# Tuning a nanobody interface against an acylphosphatase

The target is an acylphosphatase from the Terrabacteria group: MEGMTTVTRVHAVVSGTVQGVGFRYWTARKADGLDLVGYARNLWDGTVEVEAEGPSVAVDSLMACLRTGPPSATVTDVSLRSVVPHGDADGFAILH

The starting nanobody (VHH) is: EVQLVESGGGLVQPGGSLRLSCAASGFTSSDYSGIGWVRRAPGKGEELVAYLNTERGKTWYADSVKGRFTISADISKNTAYLQMNSLRVEDTAVYYCARFKRRRAGRRYEVYWGQGTLVTVSS

The two are predicted to dock like this:
């Protein structure tokens, strides 16, 4: 397979004991190692929202990692949704 | 134009080791700093098992291979490697070398894949 690749952007909502346990930081480190852009953010309902954009194989790798999370977290569900790539994002941010 | 040729696959017993090589031509390191090894097991999708950014010196490994596989590159030979140790039956797959074009401002990514090399782990 050569030439053009599929750029994907995926929106994830992670449920469980996932806030206050370093989940956003852990996610950002994984994303940085994969050269992905996007963000991780705590939501009011106790979940963590993650969006990541890049080559589909790398985005899929990050999303698979979310099902495990860092040792301090307990992940009970990861809900995924494909979204339109932004194409101009820079870096992977932790939002508050 | 980038050309990638993998080698080093074969039949090995569980617990054994293999080193995969990926010789590249027609690329410049500034354009294609991302290097990955992707595997496809029978009846399964693609799994990125290792990723290296040669410009930043950063590596990433899938949890399924962490501690057992090591990605590296020899820039002077335009060659990437995957050292696979402590192999398991579930590591059986076709392994593809992939090179990623580094794009911070572009709206497209370019990924080049080799033809793949078969690794079979069986007793």
């Amino acid at each position: 397979m050569e030439g053009m690749t599929t750029v994907t952007r995926v929106h994830a909502v992670v449920s469980g004991t996932v806030q206050g346990v370093g989940f956003r930081y852990w996610t950002a480190r994984k994303a940085d190692g994969l050269d992905l852009v996007g963000y991780a953010r705590n939501l009011w309902d106790g979940t963590v929202e993650v969006e990541a954009e890049g080559p589909s194989v790398a985005v899929d790798s990050l999303m698979a990692c979310l099902r495990t999370g860092p040792p301090s977290a307990t992940v009970t569900d990861v809900s995924l949704r494909s979204v339109v790539p932004h194409g101009d994002a820079d870096g992977f941010a932790i939002l508050h | 134009e980038v050309q990638l040729v993998e080698s080093g696959g074969g039949l090995v017993q569980p617990g054994g080791s293999l080193r995969l090589s990926c010789a590249a031509s027609g690329f410049t390191s500034s354009d294609y700093s991302g290097i990955g090894w992707v595997r496809r097991a029978p009846g399964k999708g693609e799994e990125l098992v290792a990723y290296l950014n040669t410009e930043r010196g950063k590596t990433w490994y899938a949890d399924s291979v962490k501690g057992r596989f090591t990605i590296s590159a020899d820039i002077s030979k335009n060659t990437a490697y995957l050292q696979m140790n402590s192999l398991r039956v579930e590591d059986t797959a076709v392994y593809y070398c992939a090179r990623f074009k580094r794009r911070r401002a572009g709206r497209r990514y370019e990924v080049y894949w080799g033809q793949g090399t078969l690794v079979t782990v069986s007793s």

The site has a polar side and a greasier one. The binder's CDR2 faces target Asp32, Leu34 and Asp35, while CDR3 and the framework cover target Val7, Gly54, Pro55, Val57, Ala58 and the target's N-terminal segment.

Numbering is sequential along each chain, with no antibody scheme, and residues belong to the binder unless marked as the target's. All structures and binding outcomes here are computed predictions, with no experimental measurement behind them. Each round modifies the template, meaning the best design so far, and is judged against it.

## The CDR loops and the target's N-terminal segment

Round 1, Tyr32Lys/Gly34Ser/Thr54Pro/Arg107Gly, is predicted to stabilize the complex and becomes the template. Gly34 had no stable contact, whereas the Ser34 hydroxyl can reach target Asp35, and a hydrogen bond appears there. Positions 32 and 54 stay off the target, and 107 still only grazes target Gly87. Arg108 and Tyr109 also pick up contacts with target Thr5. The serine is a plausible contributor, but its effect is not isolated.

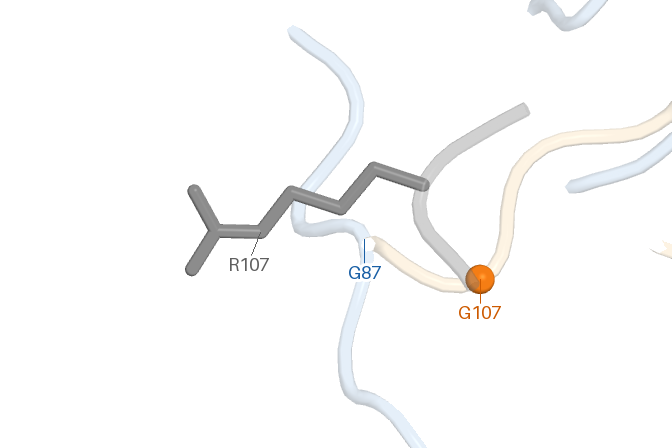
Arg107Gly beside target Gly87, with the old side chain in gray, the new in orange and the target in blue. Only one of the repeated predictions is pictured each time, with dashes for its possible hydrogen bonds; the text goes by what most predictions agree on, which may be fewer bonds.

Round 2, Phe100Ile/Val111Asn, is inferior by the score and is dropped. Phe100 rested against target Pro55 and Val57, while isoleucine meets target Met4 instead. Asn111 bonds to that methionine's backbone, as valine did, but Arg108 and Tyr109 lose target Thr5. New framework contacts near the target's N-terminus apparently fail to compensate.

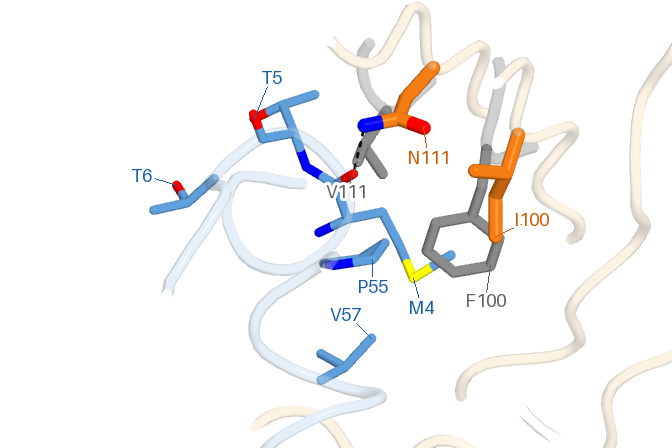
Phe100Ile and Val111Asn with target Met4, Thr5, Thr6, Pro55 and Val57.

Round 3 brings Tyr51Ser/Arg108Lys, which the calculation strongly disfavors. Tyr51 lay against target Leu34 and Asp35 and hydrogen-bonded to the latter. Serine keeps a hydroxyl but lacks the ring's reach, and only brushes target Gly33 and Leu34. Lys108 loses target Thr5 and the binder shifts, so the template stands.

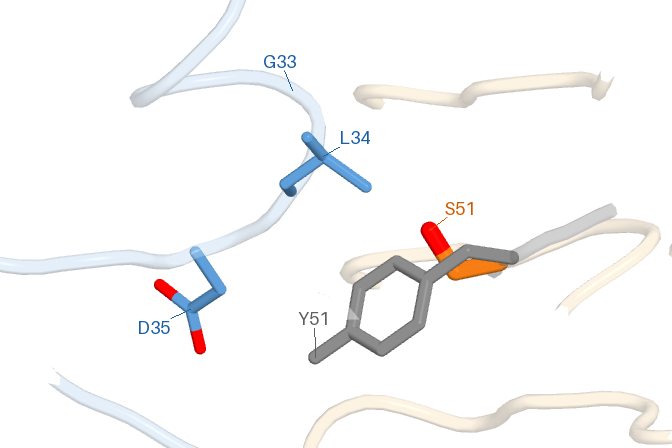
Tyr51Ser with target Gly33, Leu34 and Asp35.

In round 4, Ser34Ile/Val111Lys is far inferior by the score and is discarded. The binder can no longer be placed reliably, leaving no new contacts to read. Isoleucine cannot replace serine's hydrogen bond to target Asp35, and lysine brings a charge near target Met4. Either could be responsible.

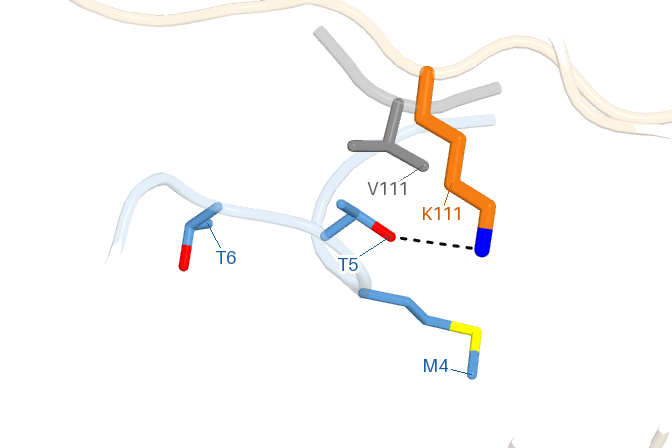
Val111Lys with target Met4, Thr5 and Thr6.

## CDR3 and the patch around target Val7

Round 5, Thr28Ser/Tyr109Trp, is favored by the calculation and carried forward. Neither residue at 28 engages the target. Trp109 covers target Val7, Gly54 and Pro55 as tyrosine did, though the backbone hydrogen bond to target Thr5 goes. Val111 replaces Arg108 against that threonine, and Glu46 and Trp113 settle against target Met4. The broader indole may suit this largely nonpolar surface better.

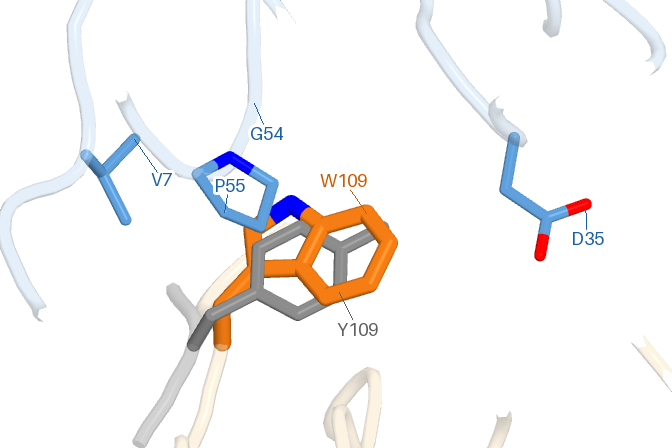
Tyr109Trp with target Val7, Asp35, Gly54 and Pro55.

Round 6 brings Gly106Leu/Arg108Thr, which is superior by the score and gives the next template. Leu106 gives up glycine's faint contact with target Gly87, and Thr108 just reaches target Val7, where arginine had no lasting partner. The benefit may be indirect, since Trp109 now also lies against target Val37 and Glu53, as though the loop seats it better.

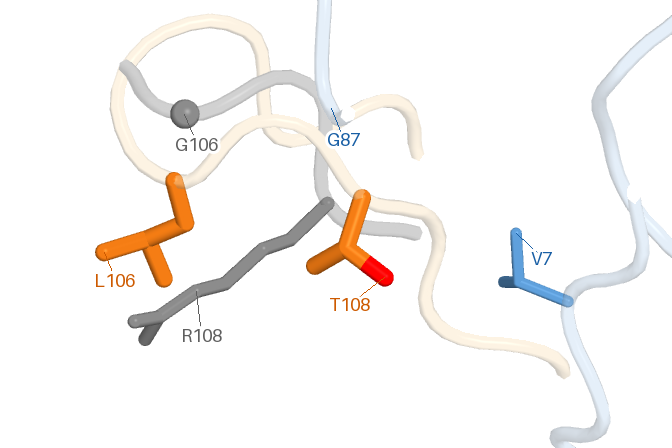
Gly106Leu and Arg108Thr with target Val7 and Gly87.

## The target's aspartates and the surrounding binder loops

Round 7, Asn53Arg/Phe100Gln, is predicted to destabilize the complex severely and is dropped. No dependable binding geometry emerges. The pair removes both a compact hydrogen-bond partner for target Asp35 and the ring covering target Pro55 and Val57, so the damage cannot be assigned to one.

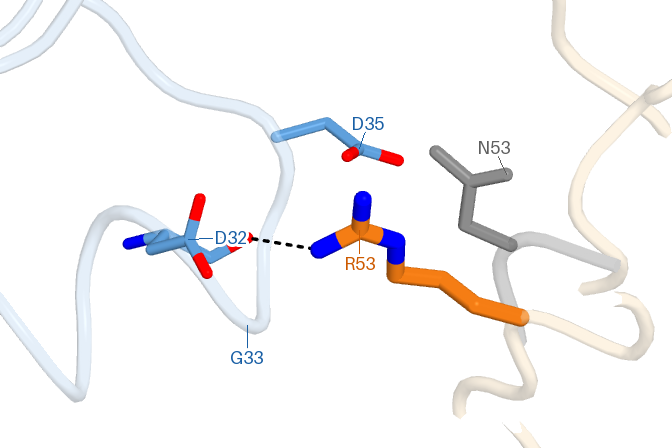
Asn53Arg with target Asp32, Gly33 and Asp35.

In round 8, Ser34Arg/Tyr51Phe/Arg56Phe/Gly107Leu is heavily disfavored, leaving the template unchanged. Arg34 forms a salt bridge with target Asp35, and Leu107 leans on target Gly87. However, Phe51 lacks the hydroxyl that bonded to target Asp35, Asn53 loses that residue too, and Phe56 abandons the salt bridges to target Asp32 and Asp35. The new ion pair seems a poor exchange for that network.

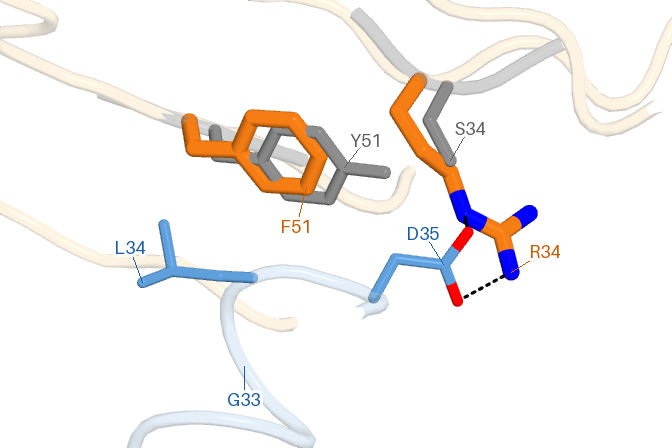
Ser34Arg and Tyr51Phe with target Gly33, Leu34 and Asp35.

Round 9, Ser28Thr/Lys32Gly/Lys101Ile/Glu110Asp, is essentially neutral by the score and is not adopted. None of these positions holds a consistent contact before or after, which fits their tolerance of these substitutions.

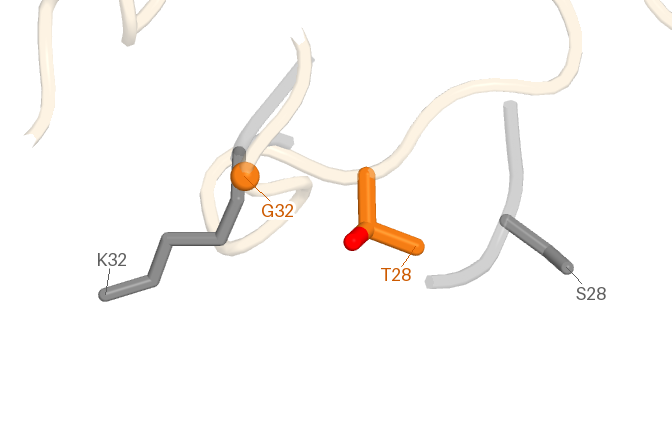
Ser28Thr and Lys32Gly, with the old binder overlaid on the new pose and no target residue near enough to draw.

Round 10 brings Arg56Tyr/Lys58Phe/Arg104Phe/Trp109Lys, which is far inferior by the score and is set aside. Tyr56 touches target Asp32 and Phe58 touches target Lys30, Gly33 and Leu34, but the salt bridges from both positions vanish. Lys109 keeps none of tryptophan's contacts, Phe104 finds no partner, and the binder moves. Both sides of the interface are disturbed at once.

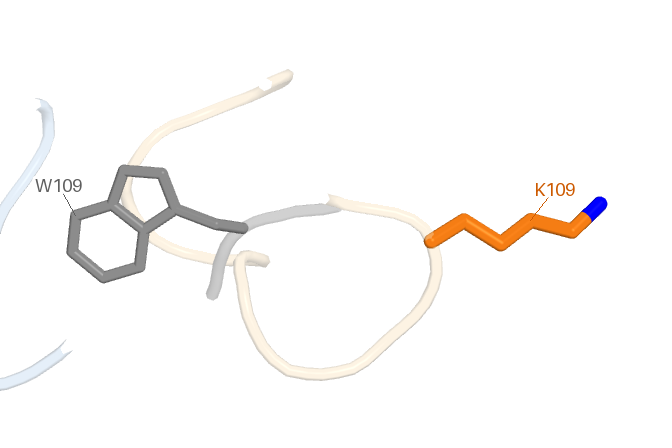
Trp109Lys, with the old binder overlaid on the new pose and no target residue within drawing range.

In round 11, Thr59Arg/Thr108Phe is disfavored by the calculation and dropped. Position 59 remains off the target, and phenylalanine skims target Val7 just as threonine did. The losses lie elsewhere: Trp109 leaves target Val37, and Glu46 and Trp113 no longer nestle against target Met4. Bulk at 108 may unsettle its neighbors.

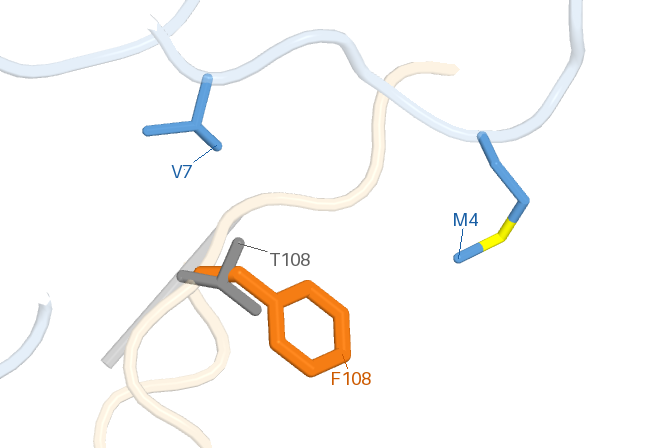
Thr108Phe with target Met4 and Val7.

Round 12, Asn53Met/Arg102Lys, is predicted to destabilize the complex greatly, so the template stays. Methionine touches target Gly33 and Asp35 without asparagine's hydrogen bond. Lys102 trades a bond to the backbone of target Asp88 for a salt bridge with target Asp35, while Ser34, Tyr51 and Arg56 lose their polar links to that aspartate. As in round 8, a new charge pair apparently cannot replace the network.

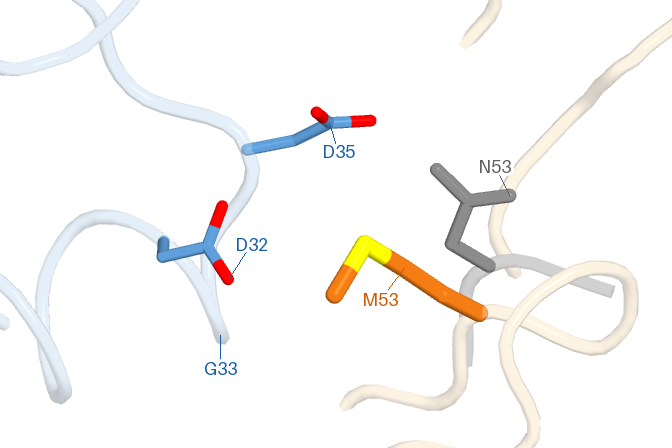
Asn53Met with target Asp32, Gly33 and Asp35.

Round 13 brings Ser34Met/Asn53Tyr, which is much inferior by the score and is discarded. The predicted placement is too uncertain to interpret. Both original residues were small hydrogen-bond donors to target Asp35, so crowding and lost bonds are reasonable suspects.

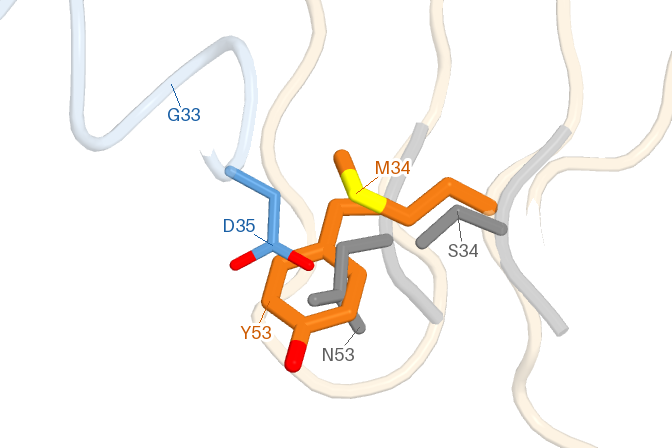
Ser34Met and Asn53Tyr with target Gly33 and Asp35.

In round 14, Arg56Thr/Lys101Pro is strongly disfavored and is not kept. Short, neutral threonine loses all of arginine's interactions with target Asp32 and Asp35. Position 101 has no contact either way and accepted isoleucine in round 9, which points toward Arg56. Still, proline could distort CDR3, and Trp109 does lose target Val37.

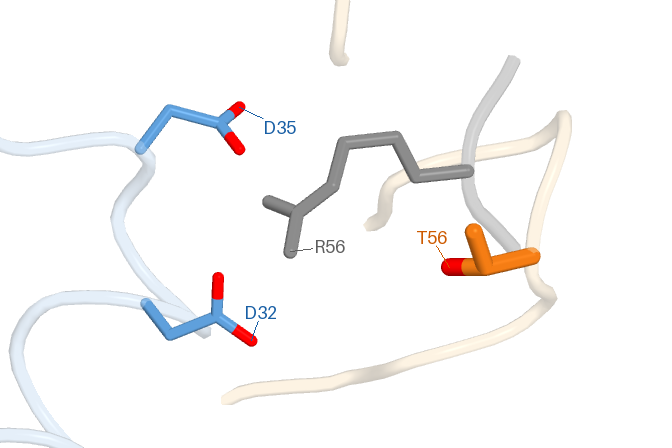
Arg56Thr with target Asp32 and Asp35.

## CDR3 between target Gly87 and Pro55

Round 15, Pro54Thr/Leu106Gly/Gly107Arg/Thr108Arg, is predicted to destabilize the complex and is dropped. These substitutions all restore starting residues. Arg107 now rests on target Gly87 and Gly106 grazes it, while Thr54 and Arg108 have no stable partner. Trp109 loses target Val37 and Glu53, and Val111 loses target Pro55, supporting the idea that residues 106 to 108 help position their neighbors.

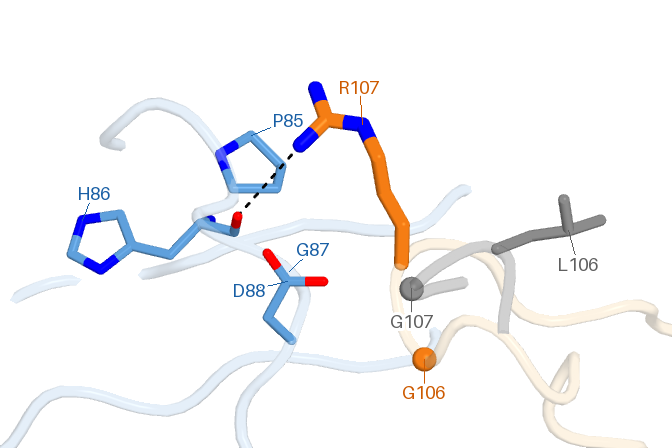
Leu106Gly and Gly107Arg with target Pro85, His86, Gly87 and Asp88.

Round 16 brings Phe100Ser/Arg104Ser, which is far inferior by the score, and the template holds. Ser100 loses the ring's contacts with target Pro55 and Val57. Position 104 merely swaps a glancing contact with target Ala89 for one with target Asp90, so the missing phenylalanine is the likelier cause.

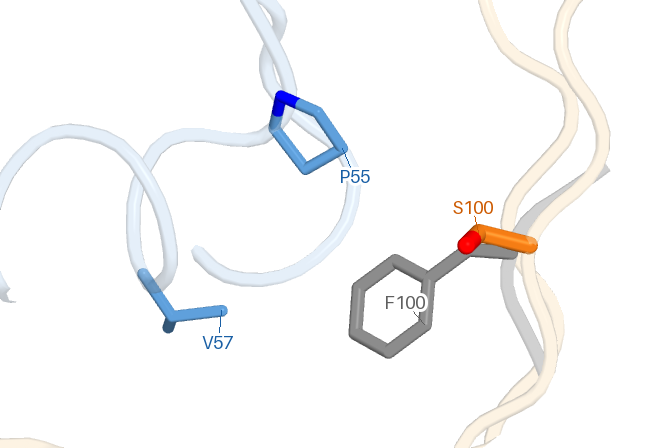
Phe100Ser with target Pro55 and Val57.

## The whole interface

The best design overall is the round 6 template, carrying Thr28Ser/Tyr32Lys/Gly34Ser/Thr54Pro/Gly106Leu/Arg107Gly/Arg108Thr/Tyr109Trp. It is far superior to the start by the score, and its interface is predicted with confidence.

Its sequence is: EVQLVESGGGLVQPGGSLRLSCAASGFSSSDKSSIGWVRRAPGKGEELVAYLNPERGKTWYADSVKGRFTISADISKNTAYLQMNSLRVEDTAVYYCARFKRRRALGTWEVYWGQGTLVTVSS

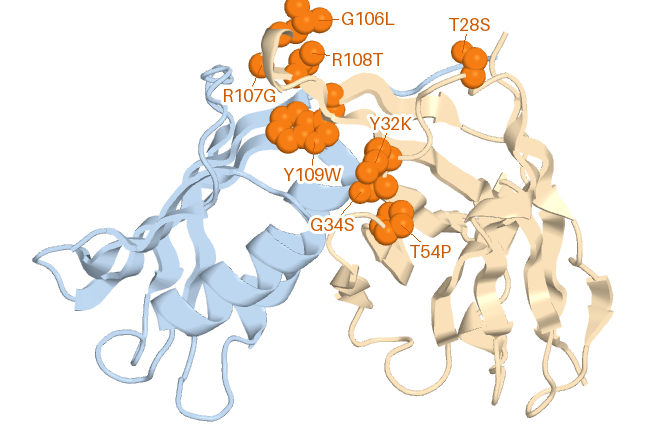
The final complex, with the target in pale blue, the binder in pale orange and side chains that differ from the start as orange spheres.

On the polar side, the predictions favor surrounding target Asp35 with hydrogen-bond donors: small ones at Ser34 and Asn53, and a hydroxyl-bearing ring at Tyr51. They also favor long, positive side chains, with Arg56 bridging target Asp32 and Asp35 and Lys58 pairing with target Asp32.

On the greasier side, they favor aromatics: Phe100 over target Pro55 and Val57, and Trp109 across the surface from target Val7 to Pro55, apparently helped by Leu106, Gly107 and Thr108. Leu48, Trp60 and Trp113 add nonpolar contacts, though no round varies them.

The changes to avoid, judging from predictions on grouped substitutions, are bulky residues at 34 or 53, loss of the positive charge at 56, loss of the rings at 51, 100 or 109, and new salt bridges to target Asp35 that come at the expense of its hydrogen bonds.